# Substitutions in a nanobody directed at a bacterial polyketide cyclase

Target polyketide cyclase: MTDRDDIIDVLVRYATGIDRRDWPLFRTVFTEDCVLDYGEIGSWDGVDAVTEFMEQTHAMAGHTLHRMSNHAITVAGDTATARTYIDALVLAQNNNSGVNAVGFYDDELVRTGHGWHISRRKFTPVRVVGV

Starting nanobody, numbered sequentially: QVQLQESGGGLVQAGGSLRLSCAVSGSSLSRYIMDWYRQAPGKQRELVASLAGYLPIGYADSVKGRFTITRDNAKNTVYLQMNSLKPEDTAVYYCHAQSNSGGRRYPREEYWGQGTQVTVSS

Predicted complex (target, then binder):
Amino acid sequence: MTDRDDIIDVLVRYATGIDRRDWPLFRTVFTEDCVLDYGEIGSWDGVDAVTEFMEQTHAMAGHTLHRMSNHAITVAGDTATARTYIDALVLAQNNNSGVNAVGFYDDELVRTGHGWHISRRKFTPVRVVGV
Amino acid sequence: QVQLQESGGGLVQAGGSLRLSCAVSGSSLSRYIMDWYRQAPGKQRELVASLAGYLPIGYADSVKGRFTITRDNAKNTVYLQMNSLKPEDTAVYYCHAQSNSGGRRYPREEYWGQGTQVTVSS
Repeated sequence: MTDRDDIIDVLVRYATGIDRRDWPLFRTVFTEDCVLDYGEIGSWDGVDAVTEFMEQTHAMAGHTLHRMSNHAITVAGDTATARTYIDALVLAQNNNSGVNAVGFYDDELVRTGHGWHISRRKFTPVRVVGV
Repeated sequence: QVQLQESGGGLVQAGGSLRLSCAVSGSSLSRYIMDWYRQAPGKQRELVASLAGYLPIGYADSVKGRFTITRDNAKNTVYLQMNSLKPEDTAVYYCHAQSNSGGRRYPREEYWGQGTQVTVSS
């Protein structure tokens, strides 16, 4: 497996963790001291803070589907950067309406003895529409 | 001192519409998850709608398809558009703000408005 393949697996695990409400799996995506900036949605220092937010906000959601694509990945030894296109569908509790958010994740990643992890992420929304 | 001021309540006939407003002062709206709660007489306060950024992240099943939460950053105000109102929507409606962020740089904050009465007559 290449470093690129392993990093794509980390990005897929983010989506899988959220969409299945598998918060232990979601936590494996990030370093303990990660820094995330989702703009007006929120910002978090540390995996505990972001996991708490995601768990709280998805407790009221219906089905969600996070699609990650168009990975632009640059690896330099034990560090990497990745830009990922994100297309997220977040339905309301009754699954009859919701939002579709598209934009970019710009990630910094580090490799440890336990594999690749996201150490920093910025979410940049391109468009958010009601569905 | 962050303050939340609700307005727009009143008496309306069943099937009618109202738009509630919650003006935020003392801080930027962008720092909070904004919620609407309601409390009918003799009932527990219940979450009606929740908004993170421009994303509605929850609606109570009882209001599905009838209520919409939105915001206007220029006016630092959150809205609850209530359509097809029913007598069971009669309640005091409360605006609520909680920190949208967490960790060392982001202390927890929580604020409540004083409420606005909505009465829906049959």

All structures and outcomes here were computed, and none was measured.

## Ala52Ile, Ile57Trp and Asn100Leu

In the binder's CDR2, Ala52 had no stable contact and Ile57 lay against target Thr57. CDR3 Asn100 hydrogen-bonded to the target's Glu40 backbone and touched Ile41, Gly42 and Trp44. Relative to the incumbent, initially the starting design, predicted binding deteriorated. Ile52 found no partner, Trp57 reached target Met60 and Val90, among others, and Leu100 gained target Phe53 but lost the Glu40 bond. No substitution could be blamed individually.

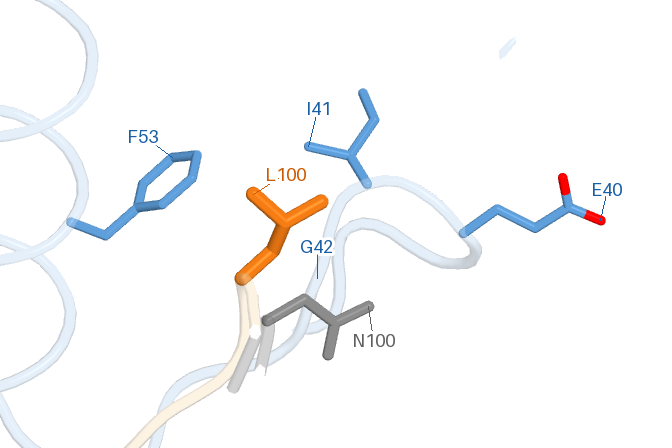
Asn100Leu beside target Glu40, Ile41, Gly42 and Phe53, with the old side chain gray, the new orange and the target blue. In every panel, a dashed line is a polar contact in that particular model; a bond that most other predictions lack is treated as absent in the text.

## Ile57Val

Binder Ile57 rested on Thr57 of a target helix. Valine was predicted to make the binder less potent than the incumbent. It only grazed target Ala92, and was probably too short to reach the helix.

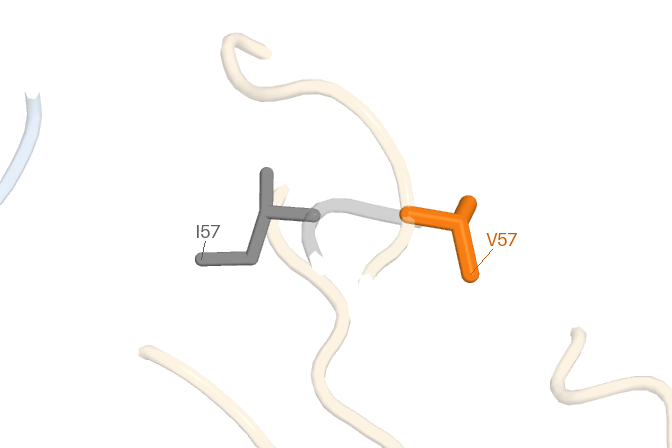
Ile57Val, with the old binder laid onto the new pose and no target residue near enough to draw.

## Arg105Pro

CDR3 Arg105 held target Asp45 through packing, a salt bridge and a backbone hydrogen bond. With proline in place, the modelled target was engaged about as well as by the incumbent. Only the packing survived, and binder Tyr106 also left Asp45. The polar bonds were apparently dispensable, or offset by a stiffer loop.

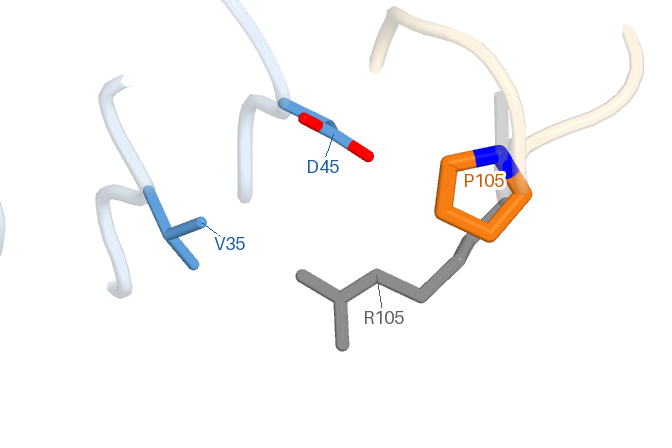
Arg105Pro with target Val35 and Asp45.

## Ala52Phe

CDR2 Ala52 made no lasting contact. Predicted binding improved with phenylalanine, and this design became the incumbent. The ring met target Ile41, Phe53 and Thr57, probably covering a largely hydrophobic patch that neither alanine nor isoleucine had reached. Binder Leu55 gained target Ala92, while Asn100 lost its Glu40 bond.

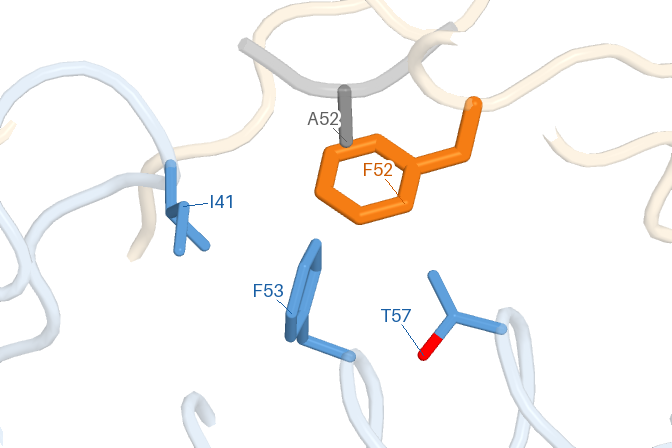
Ala52Phe with target Ile41, Phe53 and Thr57.

## Pro56Tyr, Ile57Asp and Tyr106Leu

In CDR2, Pro56 brushed target Ala92 and Ile57 contacted Thr57; CDR3 Tyr106 covered target Ser43, Trp44 and Asp45. The substitutions were predicted to render the binder far less potent than the incumbent. Leu106 kept those partners and Tyr56 took over target Thr57, leaving Asp57 almost detached. Binder Phe52 lost target Ile41 and Phe53, suggesting that a rearranged CDR2 had weakened the hydrophobic contact.

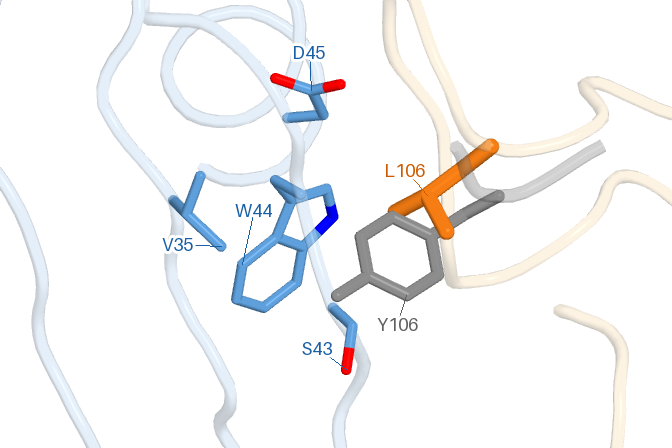
Tyr106Leu with target Val35, Ser43, Trp44 and Asp45.

## Gln98Arg

CDR3 Gln98 lightly touched target Gln56. With arginine there, the target was expected to be engaged about as well as by the incumbent. Arg98 hydrogen-bonded to Gln56 and binder Asn100 regained its Glu40 bond, but such bonds may barely repay the water they displace. Gln98 was retained.

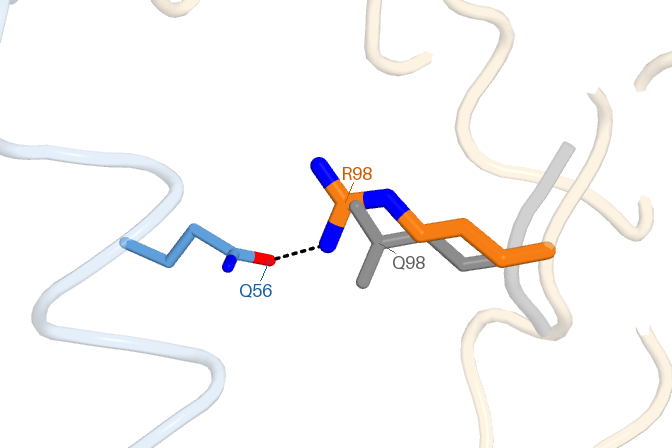
Gln98Arg with target Gln56.

## Gly102Arg

CDR3 Gly102 formed backbone hydrogen bonds with the backbone of target Ser43 and Asp45. Computed binding improved over the incumbent, and arginine was carried forward. It preserved that pairing, packed against target Trp44, Glu52 and Phe53, and added a salt bridge to Glu52 and a hydrogen bond to Gln56. Its long stem and positive tip plausibly suited aromatic residues bordered by an acid. Binder Asn100 also gained target Phe53.

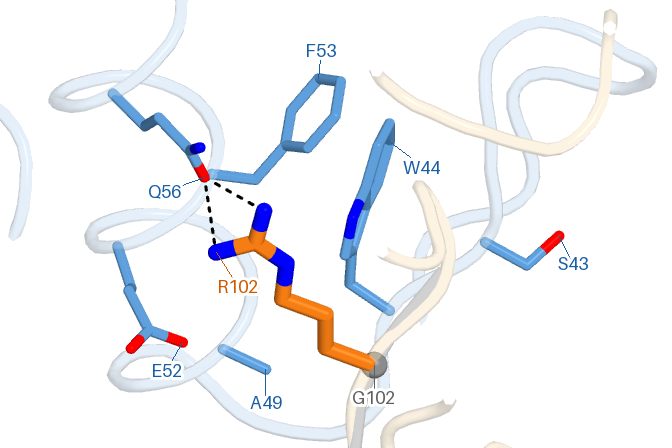
Gly102Arg with target Ser43, Trp44, Ala49, Glu52, Phe53 and Gln56.

## Gly58Lys

CDR2 Gly58 skimmed target Met60. Lysine was predicted to leave the binder about as potent as the incumbent. It lay against Met60, but this loop contact seemed to add little and was not kept.

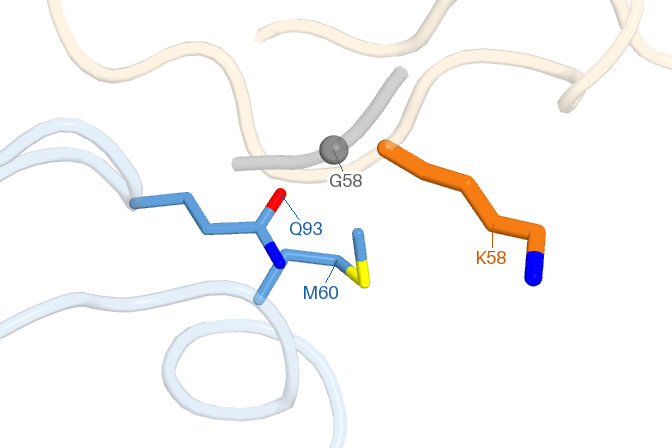
Gly58Lys with target Met60 and Gln93.

## Ser30Ala

CDR1 Ser30 made marginal contact with target Glu40. With alanine in place, modelled engagement roughly matched the incumbent's. The contact stayed faint, suggesting that the hydroxyl contributed little.

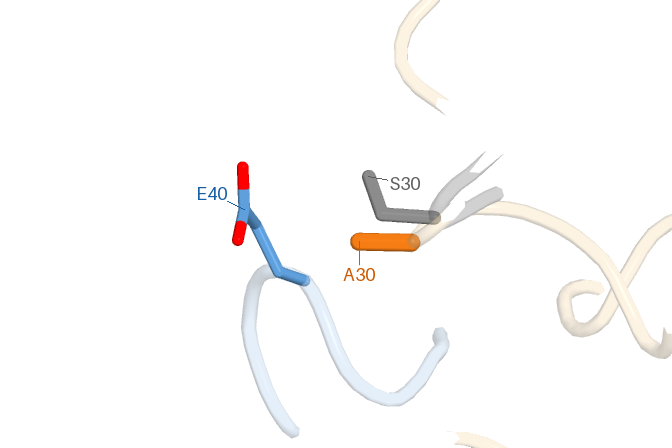
Ser30Ala with target Glu40.

## Gly103Ile

CDR3 Gly103 grazed target Asp45 and Ala49. Relative to the incumbent, predicted binding deteriorated. Ile103 settled on target Ser43, but binder Arg102 stopped packing against Glu52 and Phe53, and Asn100 also lost Phe53. A branched residue probably distorted the loop, at a cost that new backbone hydrogen bonds did not recover.

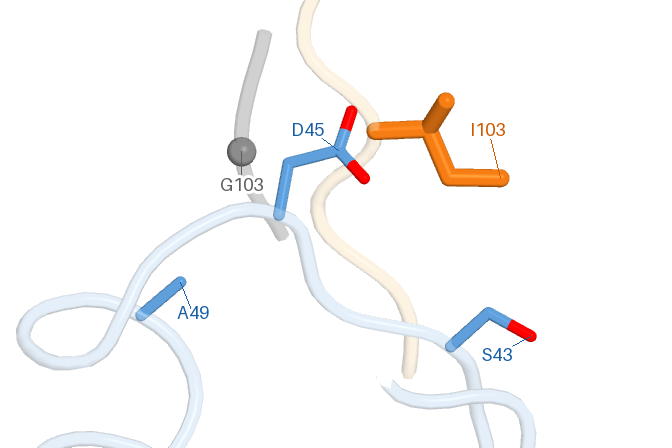
Gly103Ile with target Ser43, Asp45 and Ala49.

## Leu55Trp, Asn100Tyr and Arg102Asn

CDR2 Leu55 contacted target Val90 and Ala92, while CDR3 Asn100 and Arg102 bonded to the target's Ile41–Asp45 strand and touched Phe53. The substitutions were predicted to make the binder far less potent than the incumbent. No reliable pose emerged, so crowding by the rings and loss of the arginine remained only possible causes.

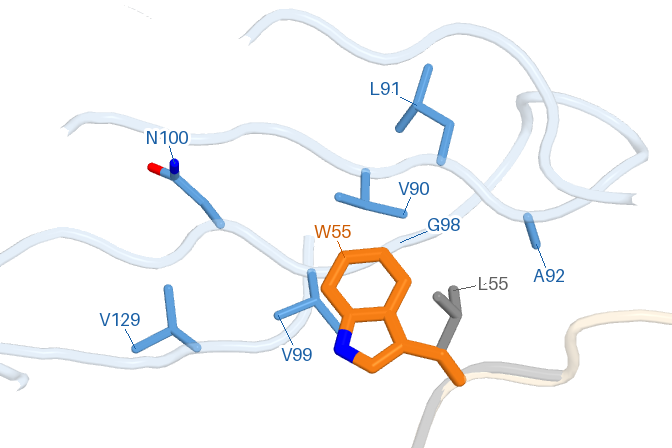
Leu55Trp laid onto the earlier pose, with target Val90, Leu91, Ala92, Gly98, Val99, Asn100 and Val129.

## Ser101Asp, Arg102Ser and Arg108Met

In CDR3, Ser101 hydrogen-bonded to the target's Ser43 backbone, and both arginines formed salt bridges with target Glu52. With these replaced, computed engagement was far worse than the incumbent's. The binder could not be placed with confidence. Removing two positive charges and adding a negative one may have been unfavorable near target Asp45 and Glu52.

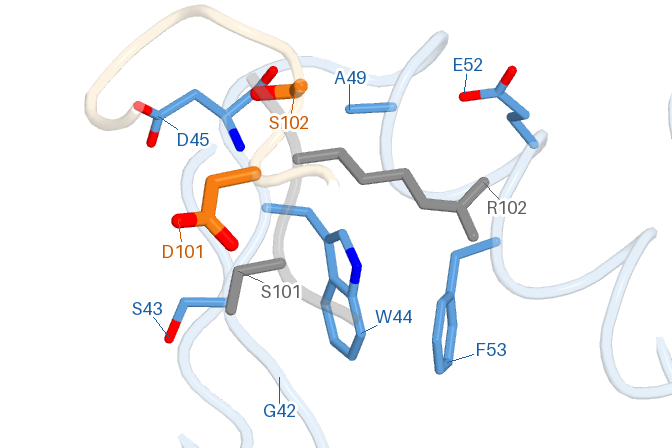
Arg102Ser and Ser101Asp laid onto the earlier pose, with target Gly42, Ser43, Trp44, Asp45, Ala49, Glu52 and Phe53.

## Tyr106Asn

CDR3 Tyr106 lay over target Ser43 and Asp45. Predicted binding deteriorated sharply relative to the incumbent. Asn106 had no stable contact and the pose changed. Since leucine had preserved the local contacts, the position probably needed nonpolar bulk that asparagine lacked.

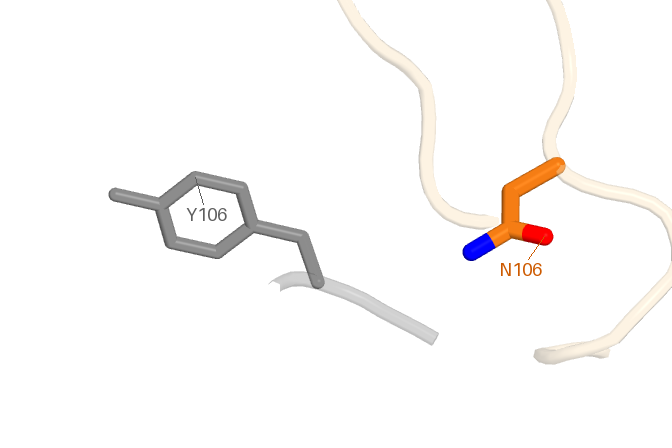
Tyr106Asn, with the old binder laid onto the new pose and no target residue near enough to draw.

## Gly53Leu, Tyr54Asp and Ser99Pro

CDR2 Gly53 and Tyr54 and CDR3 Ser99 all lacked steady contacts. The substitutions were predicted to render the binder more potent than the incumbent, and all were carried forward. Leu53 reached target Val99 and Asp54 met Gly130; Pro99 touched nothing but may have stiffened CDR3. Binder Ser28 gained a hydrogen bond to target Glu40, and Ile33 packed on Phe53. The benefit could not be divided among the three.

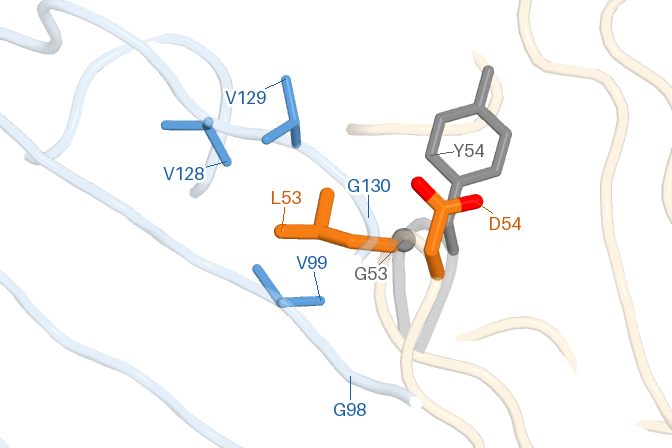
Tyr54Asp and Gly53Leu with target Gly98, Val99, Val128, Val129 and Gly130.

## Arg31Tyr, Pro56Gly and Ser101Gln

CDR1 Arg31 rested on target Glu40, CDR2 Pro56 brushed Ala92, and CDR3 Ser101 bonded to Ser43. With these replaced, the modelled target was engaged worse than by the incumbent. Tyr31 lost contact, Gly56 remained marginal and Gln101 lost the hydrogen bond. Binder Leu53 and Asp54 also left their partners, and these losses probably outweighed new contacts elsewhere.

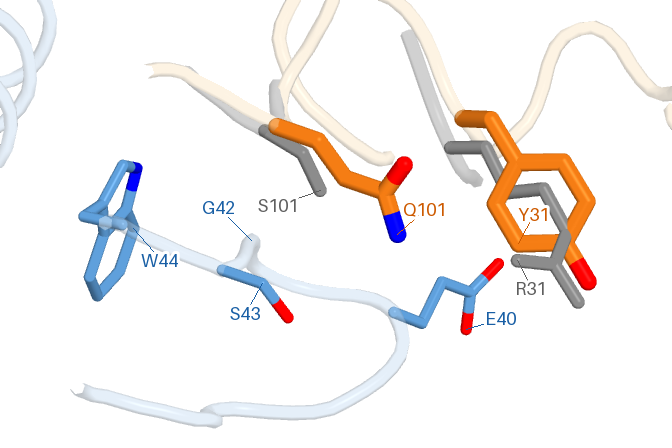
Ser101Gln and Arg31Tyr with target Glu40, Gly42, Ser43 and Trp44.

## Ser30Gly

CDR1 Ser30 now packed against target Glu40. Predicted binding persisted essentially unchanged from the incumbent, which was retained. Glycine scarcely reached Glu40, again suggesting that this side chain mattered little.

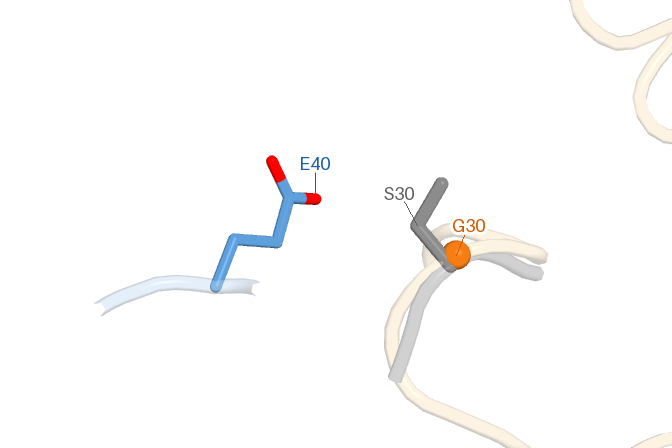
Ser30Gly with target Glu40.

## Asp54Tyr, Gln98Arg and Ser101Gly

CDR2 Asp54 touched target Gly130, while CDR3 Gln98 and Ser101 hydrogen-bonded to target Gln56 and Ser43, respectively. The substitutions were predicted to leave the binder far less potent than the incumbent. Tyr54 added target Val99 and Val129, but both hydrogen bonds disappeared, as did contacts from binder Ser28, Ser30 and Ile33. Gln98Arg had been neutral earlier, casting suspicion on the other two without proof.

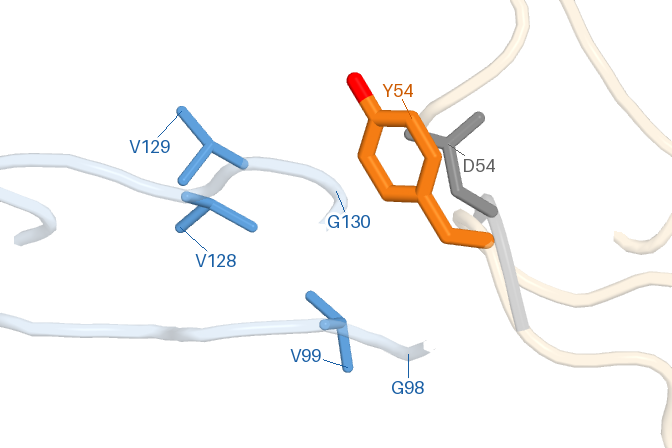
Asp54Tyr with target Gly98, Val99, Val128, Val129 and Gly130.

## The resulting design and the target's preferences

The best design combined Ala52Phe, Gly53Leu, Tyr54Asp, Ser99Pro and Gly102Arg. Its interface was modelled with confidence, and its predicted binding far exceeded that of the start.

Final nanobody: QVQLQESGGGLVQAGGSLRLSCAVSGSSLSRYIMDWYRQAPGKQRELVASLFLDLPIGYADSVKGRFTITRDNAKNTVYLQMNSLKPEDTAVYYCHAQPNSRGRRYPREEYWGQGTQVTVSS

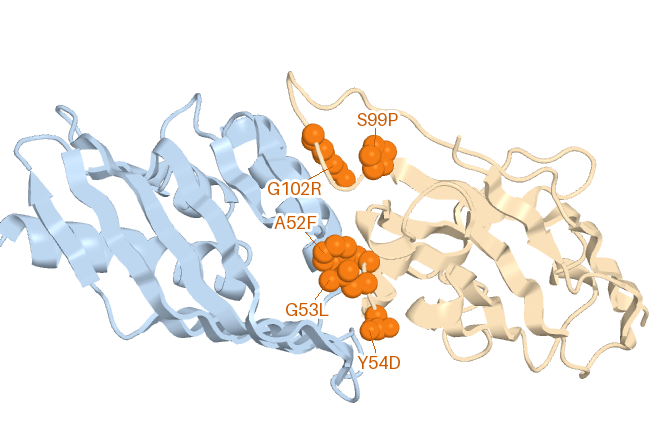
The final complex, target pale blue and binder pale orange, with side chains differing from the start as orange spheres.

The predictions favored an aromatic ring at binder position 52, against target Ile41, Phe53 and Thr57, and arginine at binder position 102, spanning target Trp44, Glu52, Phe53 and Gln56. They also favored keeping isoleucine at binder position 57, flexible glycine at 103 and a bulky residue such as tyrosine at 106. Support for binder Leu53, Asp54 and Pro99, and for retaining Leu55 and the strand-bonding Asn100 and Ser101, came only from combined substitutions.

Binder positions 30, 58, 98 and 105 tolerated the single substitutions tried, and extra contacts alone did not ensure better predicted binding. The predictions argued against shortening binder Ile57, adding bulk at 103, placing a small polar residue at 106 and, less certainly, making CDR3 more negative beside this acidic surface.